Biochemist: The target is a SprT-like domain-containing protein, and the binder is an 83-residue minibinder.

Target sequence: MRDDKWLLARLDHLWSNHFSDVAQINPVFIRFGRYARLRFGSIRLDRKTKKTYIIISGMFKDGRFPQEIVDHTIAHELCHYAHGFSSPHKRLHKFPHEGGVIRRELEDRGLIHLYKAYREWIRGYRKELREYYRVGRYLHKR

Starting binder: SVLEIYASLLLEVIDVRGDDLPEQGVGDDDDPDPDLDPNPDINDPEDFKRFLRRFLRQLIDDEQGDPERRERLRRILRELEAQ

Modelled complex:
């Protein structure tokens, strides 16, 4: 089972190899949060302490989930940090998810393979969600 | 069943989210835990509906810069409330 040490190592790897031009100008922390099936990651700035917190769903502690999906989630939050959201960096966009800015950022940084892996994985994960919520073999639309 | 409808709506929300993950930029340590109620209760249709309503409202607020995605989320919310 993956732990916060493993997660920090992934963050450090991604930052040093793909986000090296993005200075860490405040403390940035990463940890696994509660088991969440729907929100895979979040980033926030604690205004009291000026620390940035990246929280990754505790679901990804399980090694059955590919490392690339966790990497994609971390890289997504690093894009927000680079764009000035939950970050002391200059705000580069009016909204965090406007106009495909995250995909473009990942692509520009040599991480399009993480985006593609996520797109392929989410199709299978949706089937798992359907089975979990007992909408299995007969999902009736309308 | 109502649970099947809620699950279908949830999958539509997943489709709208695509390659984007929600961000929560919150203030101090006393703010509510962003992980509160991270999943719907699969055995309680009222809880599932409450969760999905709250989730959709948050996502709609997050989509300030993408009016097409926001309208897709609003349409899902209207369908949910019709149940």
């Amino acid at each position: 089972m993956r732990d916060d040490k493993w997660l920090l190592a992934r963050l450090d790897h991604l930052w040093s190899n793909h986000f090296s031009d993005v200075a860490q100008i405040n403390p940035v922390f990463i940890r696994f949060g509660r088991y969440a099936r729907l929100r895979f990651g979040s980033i926030r700035l604690d205004r009291k302490t000026k620390k940035t917190y990246i929280i990754i769903s505790g679901m990804f502690k399980d090694g059955r989930f590919p490392q690339e999906i966790v990497d994609h989630t971390i890289a997504h939050e690093l894009c927000h940090y680079a764009h000035g959201f939950s970050s002391p960096h200059k705000r580069l966009h009016k909204f965090p998810h406007e106009g495909g800015v995250i995909r473009r950022e990942l692509e520009d940084r040599g991480l399009i393979h993480l985006y593609k892996a996520y797109r392929e994985w989410i199709r299978g994960y949706r089937k798992e969600l359907r089975e979990y919520y007992r909408v299995g073999r007969y999902l009736h639309k309308r | 069943s109502v649970l099947e409808i809620y699950a279908s709506l949830l999958l539509e929300v997943i489709d709208v989210r695509g390659d984007d993950l929600p961000e929560q930029g919150v203030g101090d340590d006393d703010d509510p835990d962003p992980d509160l109620d991270p999943n719907p209760d699969i055995n309680d249709p009222e809880d599932f509906k409450r969760f999905l309503r709250r989730f959709l409202r948050q996502l709609i607020d997050d989509e300030q810069g993408d009016p097409e995605r926001r309208e897709r989320l609003r349409r899902i919310l209207r369908e949910l409330e019709a149940q």

What is the site like?

Structural biologist: It includes an arginine-rich target loop from Arg34 to Phe40, the neighboring strands, and helical surfaces around His76 and Tyr133. Every structure here, and every gain, loss or lack of change, is computed rather than measured. Each variant is compared with the template, the best binder so far.

Biochemist: What does Leu10His do to the binder?

Structural biologist: Leu10, in the first helix, rests against target Leu38 and Tyr133. The substitution is predicted to impair binding severely. No reliable pose emerges, so I can only infer that polar histidine suits this hydrophobic patch poorly.

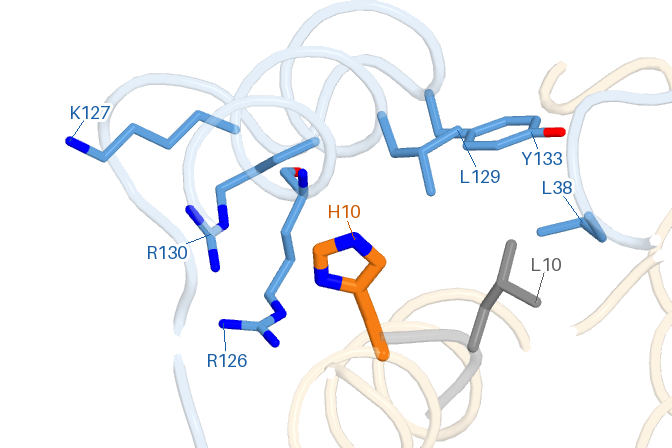
Leu10His overlaid on the template's pose near target Leu38 and Tyr133, with the old side chain gray, the new one orange and target residues blue. Only one of the repeated predictions is pictured each time, with dashes for its possible hydrogen bonds; the description keeps to bonds found in a majority of the models.

Biochemist: And Ile14Arg?

Structural biologist: Ile14, a helical turn along, touches target Leu38 and Leu129. Predicted affinity is far lower, and the binder cannot be placed with confidence. A long, charged side chain probably fits badly between leucines, especially with target arginines nearby.

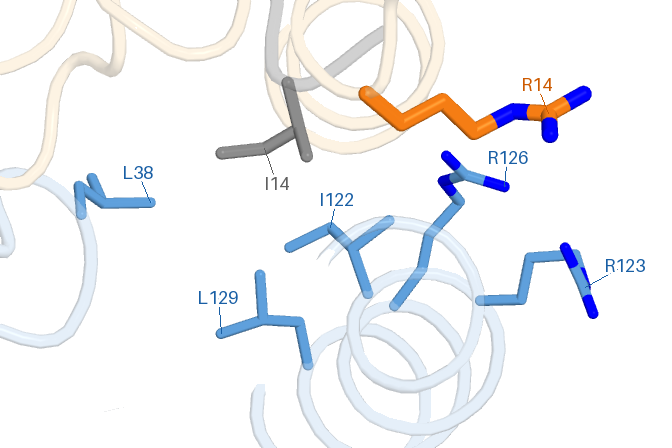
Ile14Arg overlaid on the template's pose, near target Leu38, Arg126 and Leu129.

Biochemist: What about Asn39Leu?

Structural biologist: This binder loop residue hydrogen-bonds to the backbone of target Tyr35 and Arg37. The variant scores far below the template, again without a dependable pose. Leucine's side chain cannot form hydrogen bonds, so the loop presumably loses an anchor.

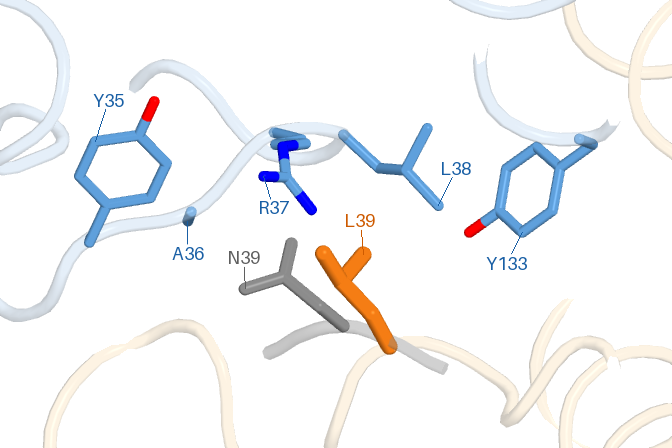
Asn39Leu beside target Tyr35, Ala36 and Arg37.

Biochemist: How does Asp33Ser fare?

Structural biologist: Asp33 lies in a binder loop and has no lasting target contact. The predicted effect is positive, and this becomes the template. Ser33's backbone hydrogen-bonds to target Arg44. Binder Glu23, Val26 and Gly27 gain contacts with target His97, Ile43 and Leu45, respectively, although binder Pro34 and Pro38 lose some. Removing a charge from an aspartate-rich stretch may let it settle differently.

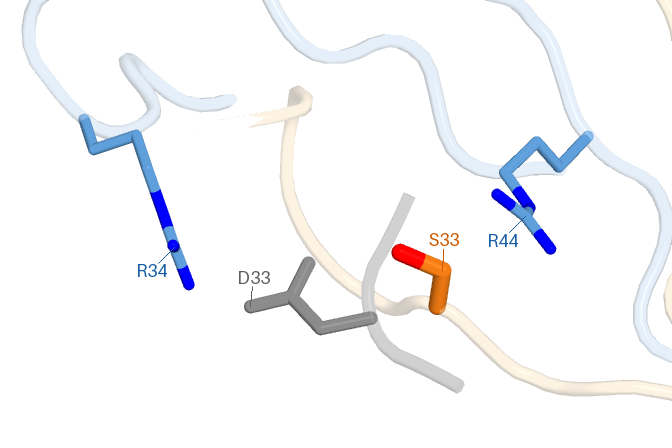
Asp33Ser with target Arg34 and Arg44.

Biochemist: What happens with Leu11Ile and Asp66Asn together?

Structural biologist: Leu11, in the first helix, leans on target Arg130, while loop residue Asp66 has no stable partner. Predicted affinity is much higher, and both are carried forward. Ile11 reaches target Tyr133 and Arg134 as well as Arg130, and binder Ile14 picks up contact with target Leu38. Asn66 remains unengaged. A better fit between helices is plausible, but neither substitution is tested alone.

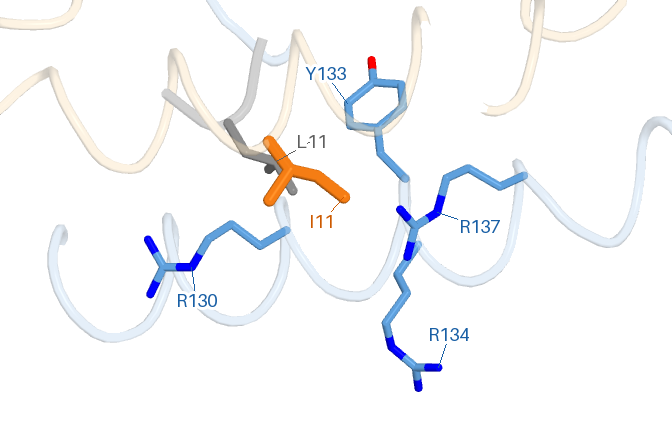
Leu11Ile among target Arg130, Tyr133 and Arg134.

Biochemist: And Ala7Ser?

Structural biologist: Ala7, on the same helix, touches target Arg137. Serine is predicted to improve binding and joins the template. It hydrogen-bonds to the backbone of target Tyr133, while binder Glu23 gains contact with target Glu77. The hydroxyl seems to add a polar attachment with little extra bulk.

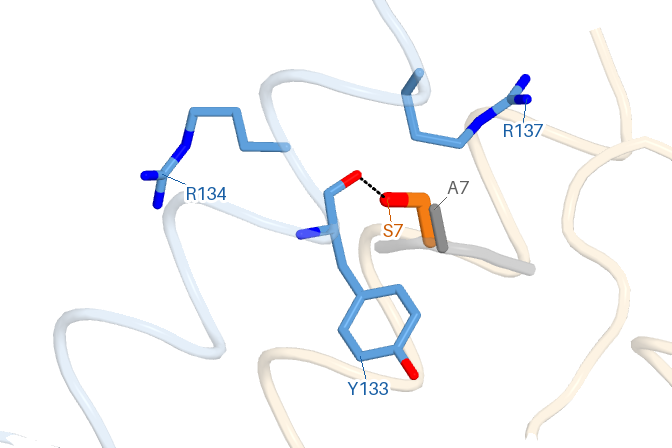
Ala7Ser near target Tyr133, Arg134 and Arg137.

Biochemist: What about Gly18Arg with Pro34Trp?

Structural biologist: Both are loop residues that hydrogen-bond through their backbones, Gly18 to target Arg126 and Pro34 to target Arg31. The pair scores far below the template. Arg18 keeps its bond, while Trp34 lies against target Arg44 instead, and binder residues 21 to 23 lose contacts. Replacing either flexible glycine or rigid proline could reshape the loop; their effects cannot be separated.

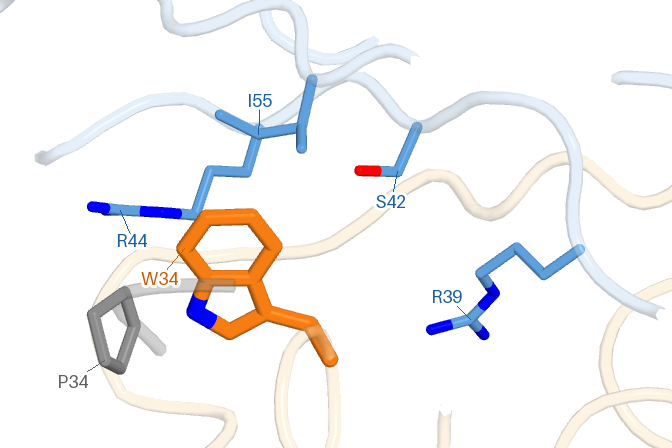
Pro34Trp near target Arg44 and Ile55, with the template overlaid on the variant's pose.

Biochemist: What does Glu4Asp do?

Structural biologist: Glu4, early in the first helix, only grazes target Arg137. Predicted binding is essentially unchanged, so the template stays. Asp4 settles against that arginine, but keeping the charge at a peripheral position apparently makes little difference.

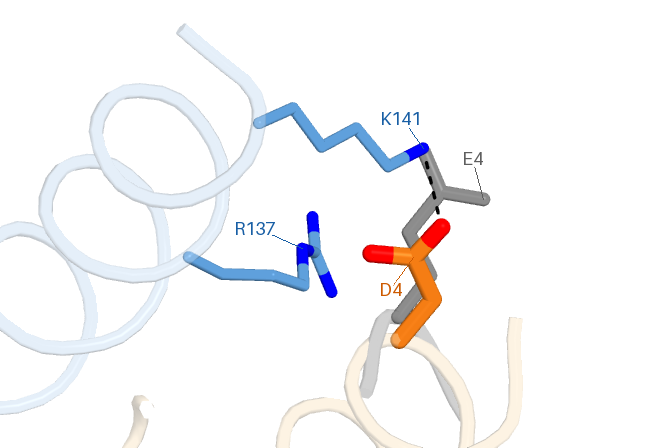
Glu4Asp with target Arg137 and Lys141.

Biochemist: And Gln24Ile with Asn39Asp?

Structural biologist: Loop residue Gln24 touches target Arg39 and pairs its backbone with target Gly41. Asn39 lies against target Ala36 and Arg37, bonding to the Tyr35 and Arg37 backbone. The predicted effect is negative. Ile24 only brushes target Gly41 and Ser42. Asp39 keeps the Arg37 bond and adds a salt bridge there, but loses Tyr35, possibly because aspartate lacks the amide's hydrogen donor. Either substitution could be responsible.

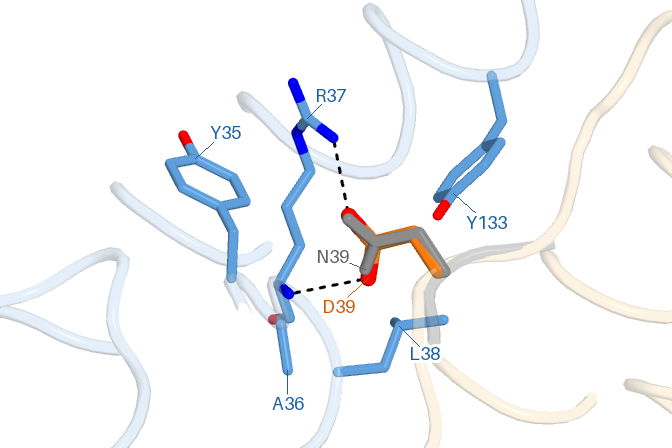
Asn39Asp beside target Tyr35, Ala36 and Arg37.

Biochemist: How about Asn43Phe?

Structural biologist: Binder Asn43, in a loop, makes no persistent target contact. Predicted affinity is much lower. Phe43 finds target Tyr138, but the binder shifts, losing hydrogen bonds to target Tyr118, Phe40 and His76. The new aromatic contact may favor a pose that serves the remaining interface poorly.

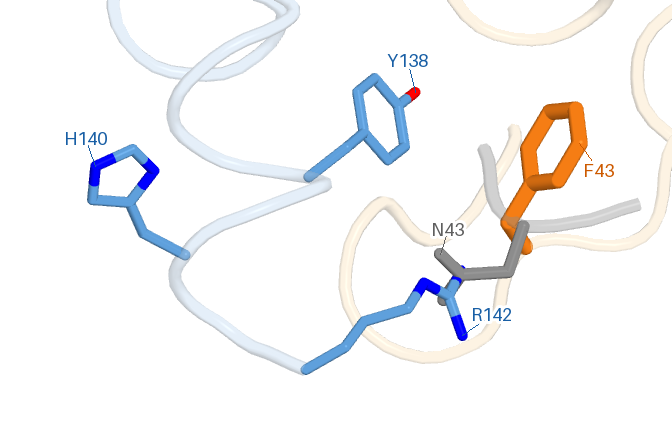
Asn43Phe with target Tyr138, His140 and Arg142.

Biochemist: What does Asn39Tyr do?

Structural biologist: It replaces the amide holding the backbone of target Tyr35 and Arg37. The predicted effect is strongly negative. Tyr39 hydrogen-bonds to target Tyr132 and pairs its own backbone with Tyr35, but the pose moves and binder Asp19 and Asp20 release target Tyr118. Together with the leucine and aspartate variants, this suggests the position suits a compact amide.

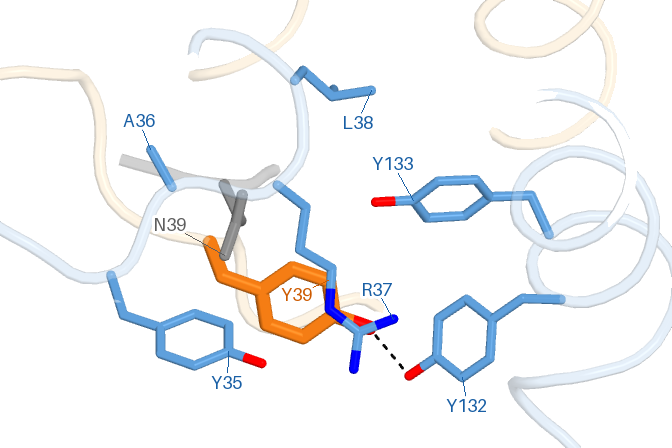
Asn39Tyr near target Tyr35, Arg37 and Tyr132.

Biochemist: And Asp35Asn?

Structural biologist: Binder loop residue Asp35 sits against target Gly33 and Arg34, hydrogen-bonding to the latter's backbone. The variant scores far below the template. Asn35 scarcely reaches Arg34, and contacts with target Arg130 and Tyr118 are lost elsewhere. Since the shapes are similar, the carboxylate probably matters, as a hydrogen-bond acceptor in positively charged surroundings.

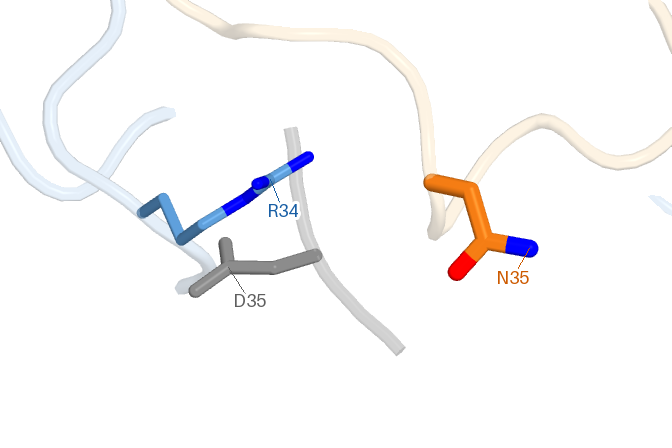
Asp35Asn beside target Arg34, with the template overlaid on the variant's pose.

Biochemist: What about Gly27Ala?

Structural biologist: Gly27, in the binder's strand, makes a backbone hydrogen bond to target Ser86. Alanine is predicted to impair binding. It pairs with the backbone of target Ile43 and touches Arg44, while the preceding binder loop loses bonds to target Tyr118, Phe40 and His76. Accommodating the methyl group may reposition the strand and pull on that loop.

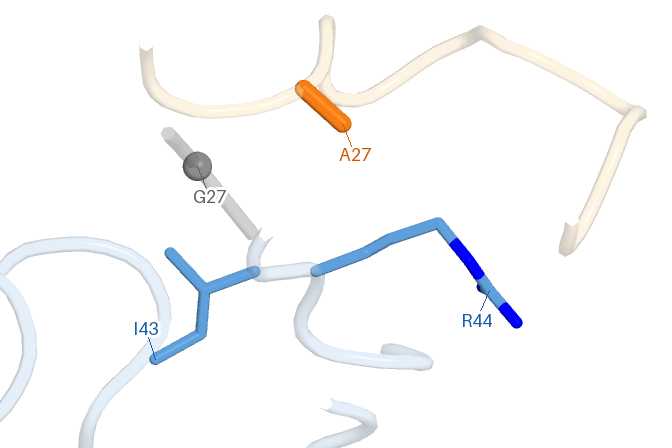
Gly27Ala near target Ile43 and Arg44, with the template overlaid on the variant's pose.

Biochemist: How does Asp29Arg fare?

Structural biologist: Asp29, on the same strand, forms a salt bridge with target Arg44 and backbone bonds with target Leu45 and Arg47. The variant scores about level with the template and is not kept. Arg29 merely skims Arg47. The contacts do not explain why losing so much costs so little.

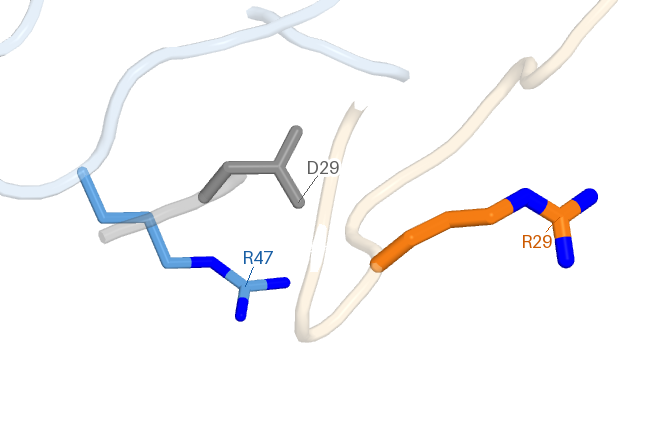
Asp29Arg beside target Arg47, with the template overlaid on the variant's pose.

Biochemist: And Ser1Asp?

Structural biologist: Ser1, at the binder's amino terminus, has no regular target partner. The predicted effect is neutral, and serine stays. Asp1 has no partner either. Binder Glu4 gains a salt bridge with target Lys141, and binder Asp30 touches target Arg47, but these outlying contacts seem to add little.

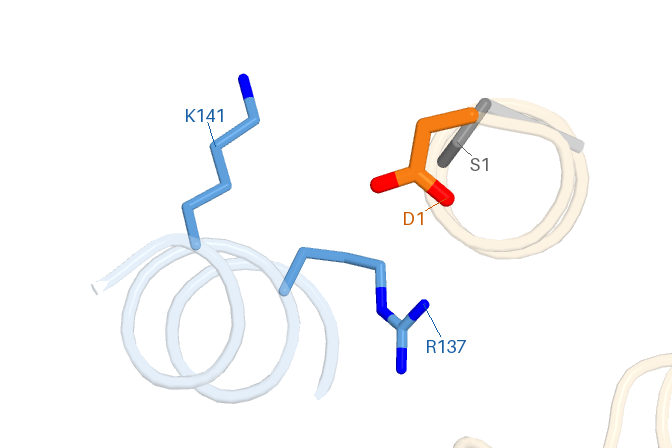
Ser1Asp with target Arg137 and Lys141.

Biochemist: What happens with Leu21Thr?

Structural biologist: Leu21 extends from the binder loop against target Thr73, His76 and Tyr118. Predicted affinity is far lower with threonine. Thr21 makes backbone bonds to target Tyr118 and Arg126, but the packing disappears, as does binder Asp19's salt bridge with Arg126. Threonine is probably too short and polar to fill this space.

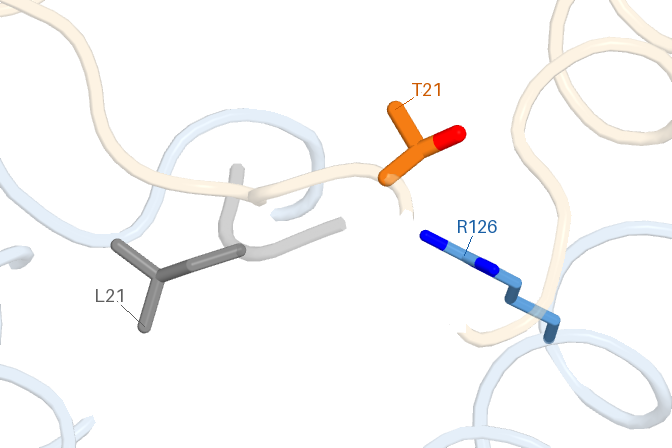
Leu21Thr near target Arg126, with the template overlaid on the variant's pose.

Biochemist: And Glu23Ser?

Structural biologist: Glu23, in that loop, hydrogen-bonds to target His76, His80 and His97, despite lying near the like charge of target Glu77. The variant scores below the template. Ser23 instead bonds backbone to backbone with target Leu38 and Phe40, while binder Ile14 and Arg17 lose their hold on Leu38. Reaching the histidines appears to be worth more than relieving the repulsion.

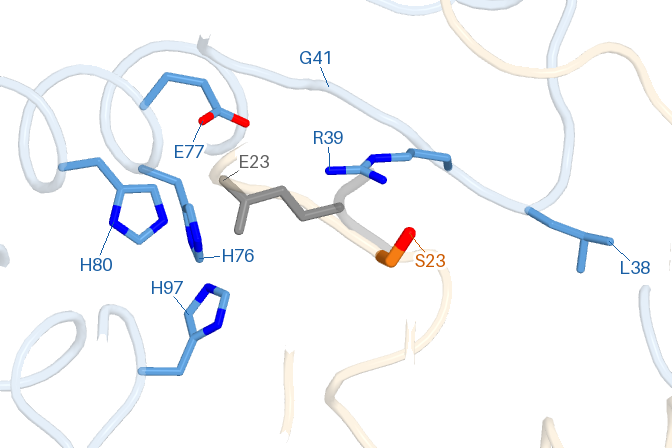
Glu23Ser with target Leu38, His76, Glu77, His80 and His97.

Biochemist: What about Asp37Asn?

Structural biologist: Binder loop residue Asp37 forms a salt bridge with target Arg39. The substitution is predicted to impair binding greatly. Asn37 makes only glancing contact with target Arg34, and hydrogen bonds to target Leu38 and His80 disappear elsewhere. The charge pair likely helps position the whole loop.

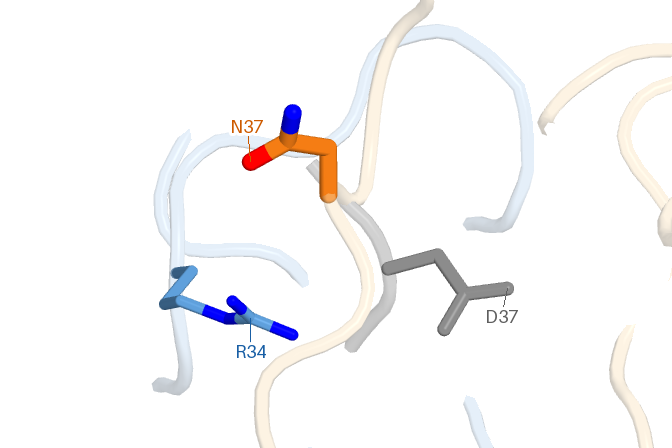
Asp37Asn near target Arg34, with the template overlaid on the variant's pose.

Biochemist: Which design ranks highest overall?

Structural biologist: The one carrying Ala7Ser, Leu11Ile, Asp33Ser and Asp66Asn. Its predicted affinity is far higher than the starting binder's, and its interface is modelled with confidence.

Its sequence: SVLEIYSSLLIEVIDVRGDDLPEQGVGDDDDPSPDLDPNPDINDPEDFKRFLRRFLRQLIDDEQGNPERRERLRRILRELEAQ

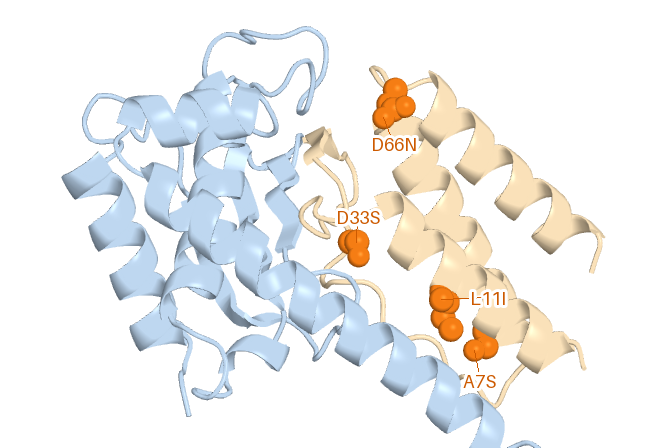
The whole final complex, with the target pale blue, the binder pale orange and side chains that differ from the start as orange spheres.

Biochemist: So what does this target want from a binder?

Structural biologist: On the binder's first helix, the predictions favor hydrophobic Leu10 and Ile14 against target Leu38, and a small hydroxyl at position 7 for the backbone of target Tyr133. Ile11 is favored too, though only assessed alongside Asn66.

Along the binder's extended stretch, they favor Leu21 for packing near target His76 and Tyr118, Glu23 for reaching the histidines, glycine at 27 and serine over aspartate at 33. The target's arginine-rich loop is best met by acidic Asp35 and Asp37 and the compact amide of Asn39. Binder positions 1, 4 and 29 tolerate the substitutions tried.

The predictions argue against polar residues at the hydrophobic anchors, neutralizing binder Asp35 or Asp37, and aromatic side chains at binder positions 39 and 43, where new local contacts come with a shifted pose and losses elsewhere.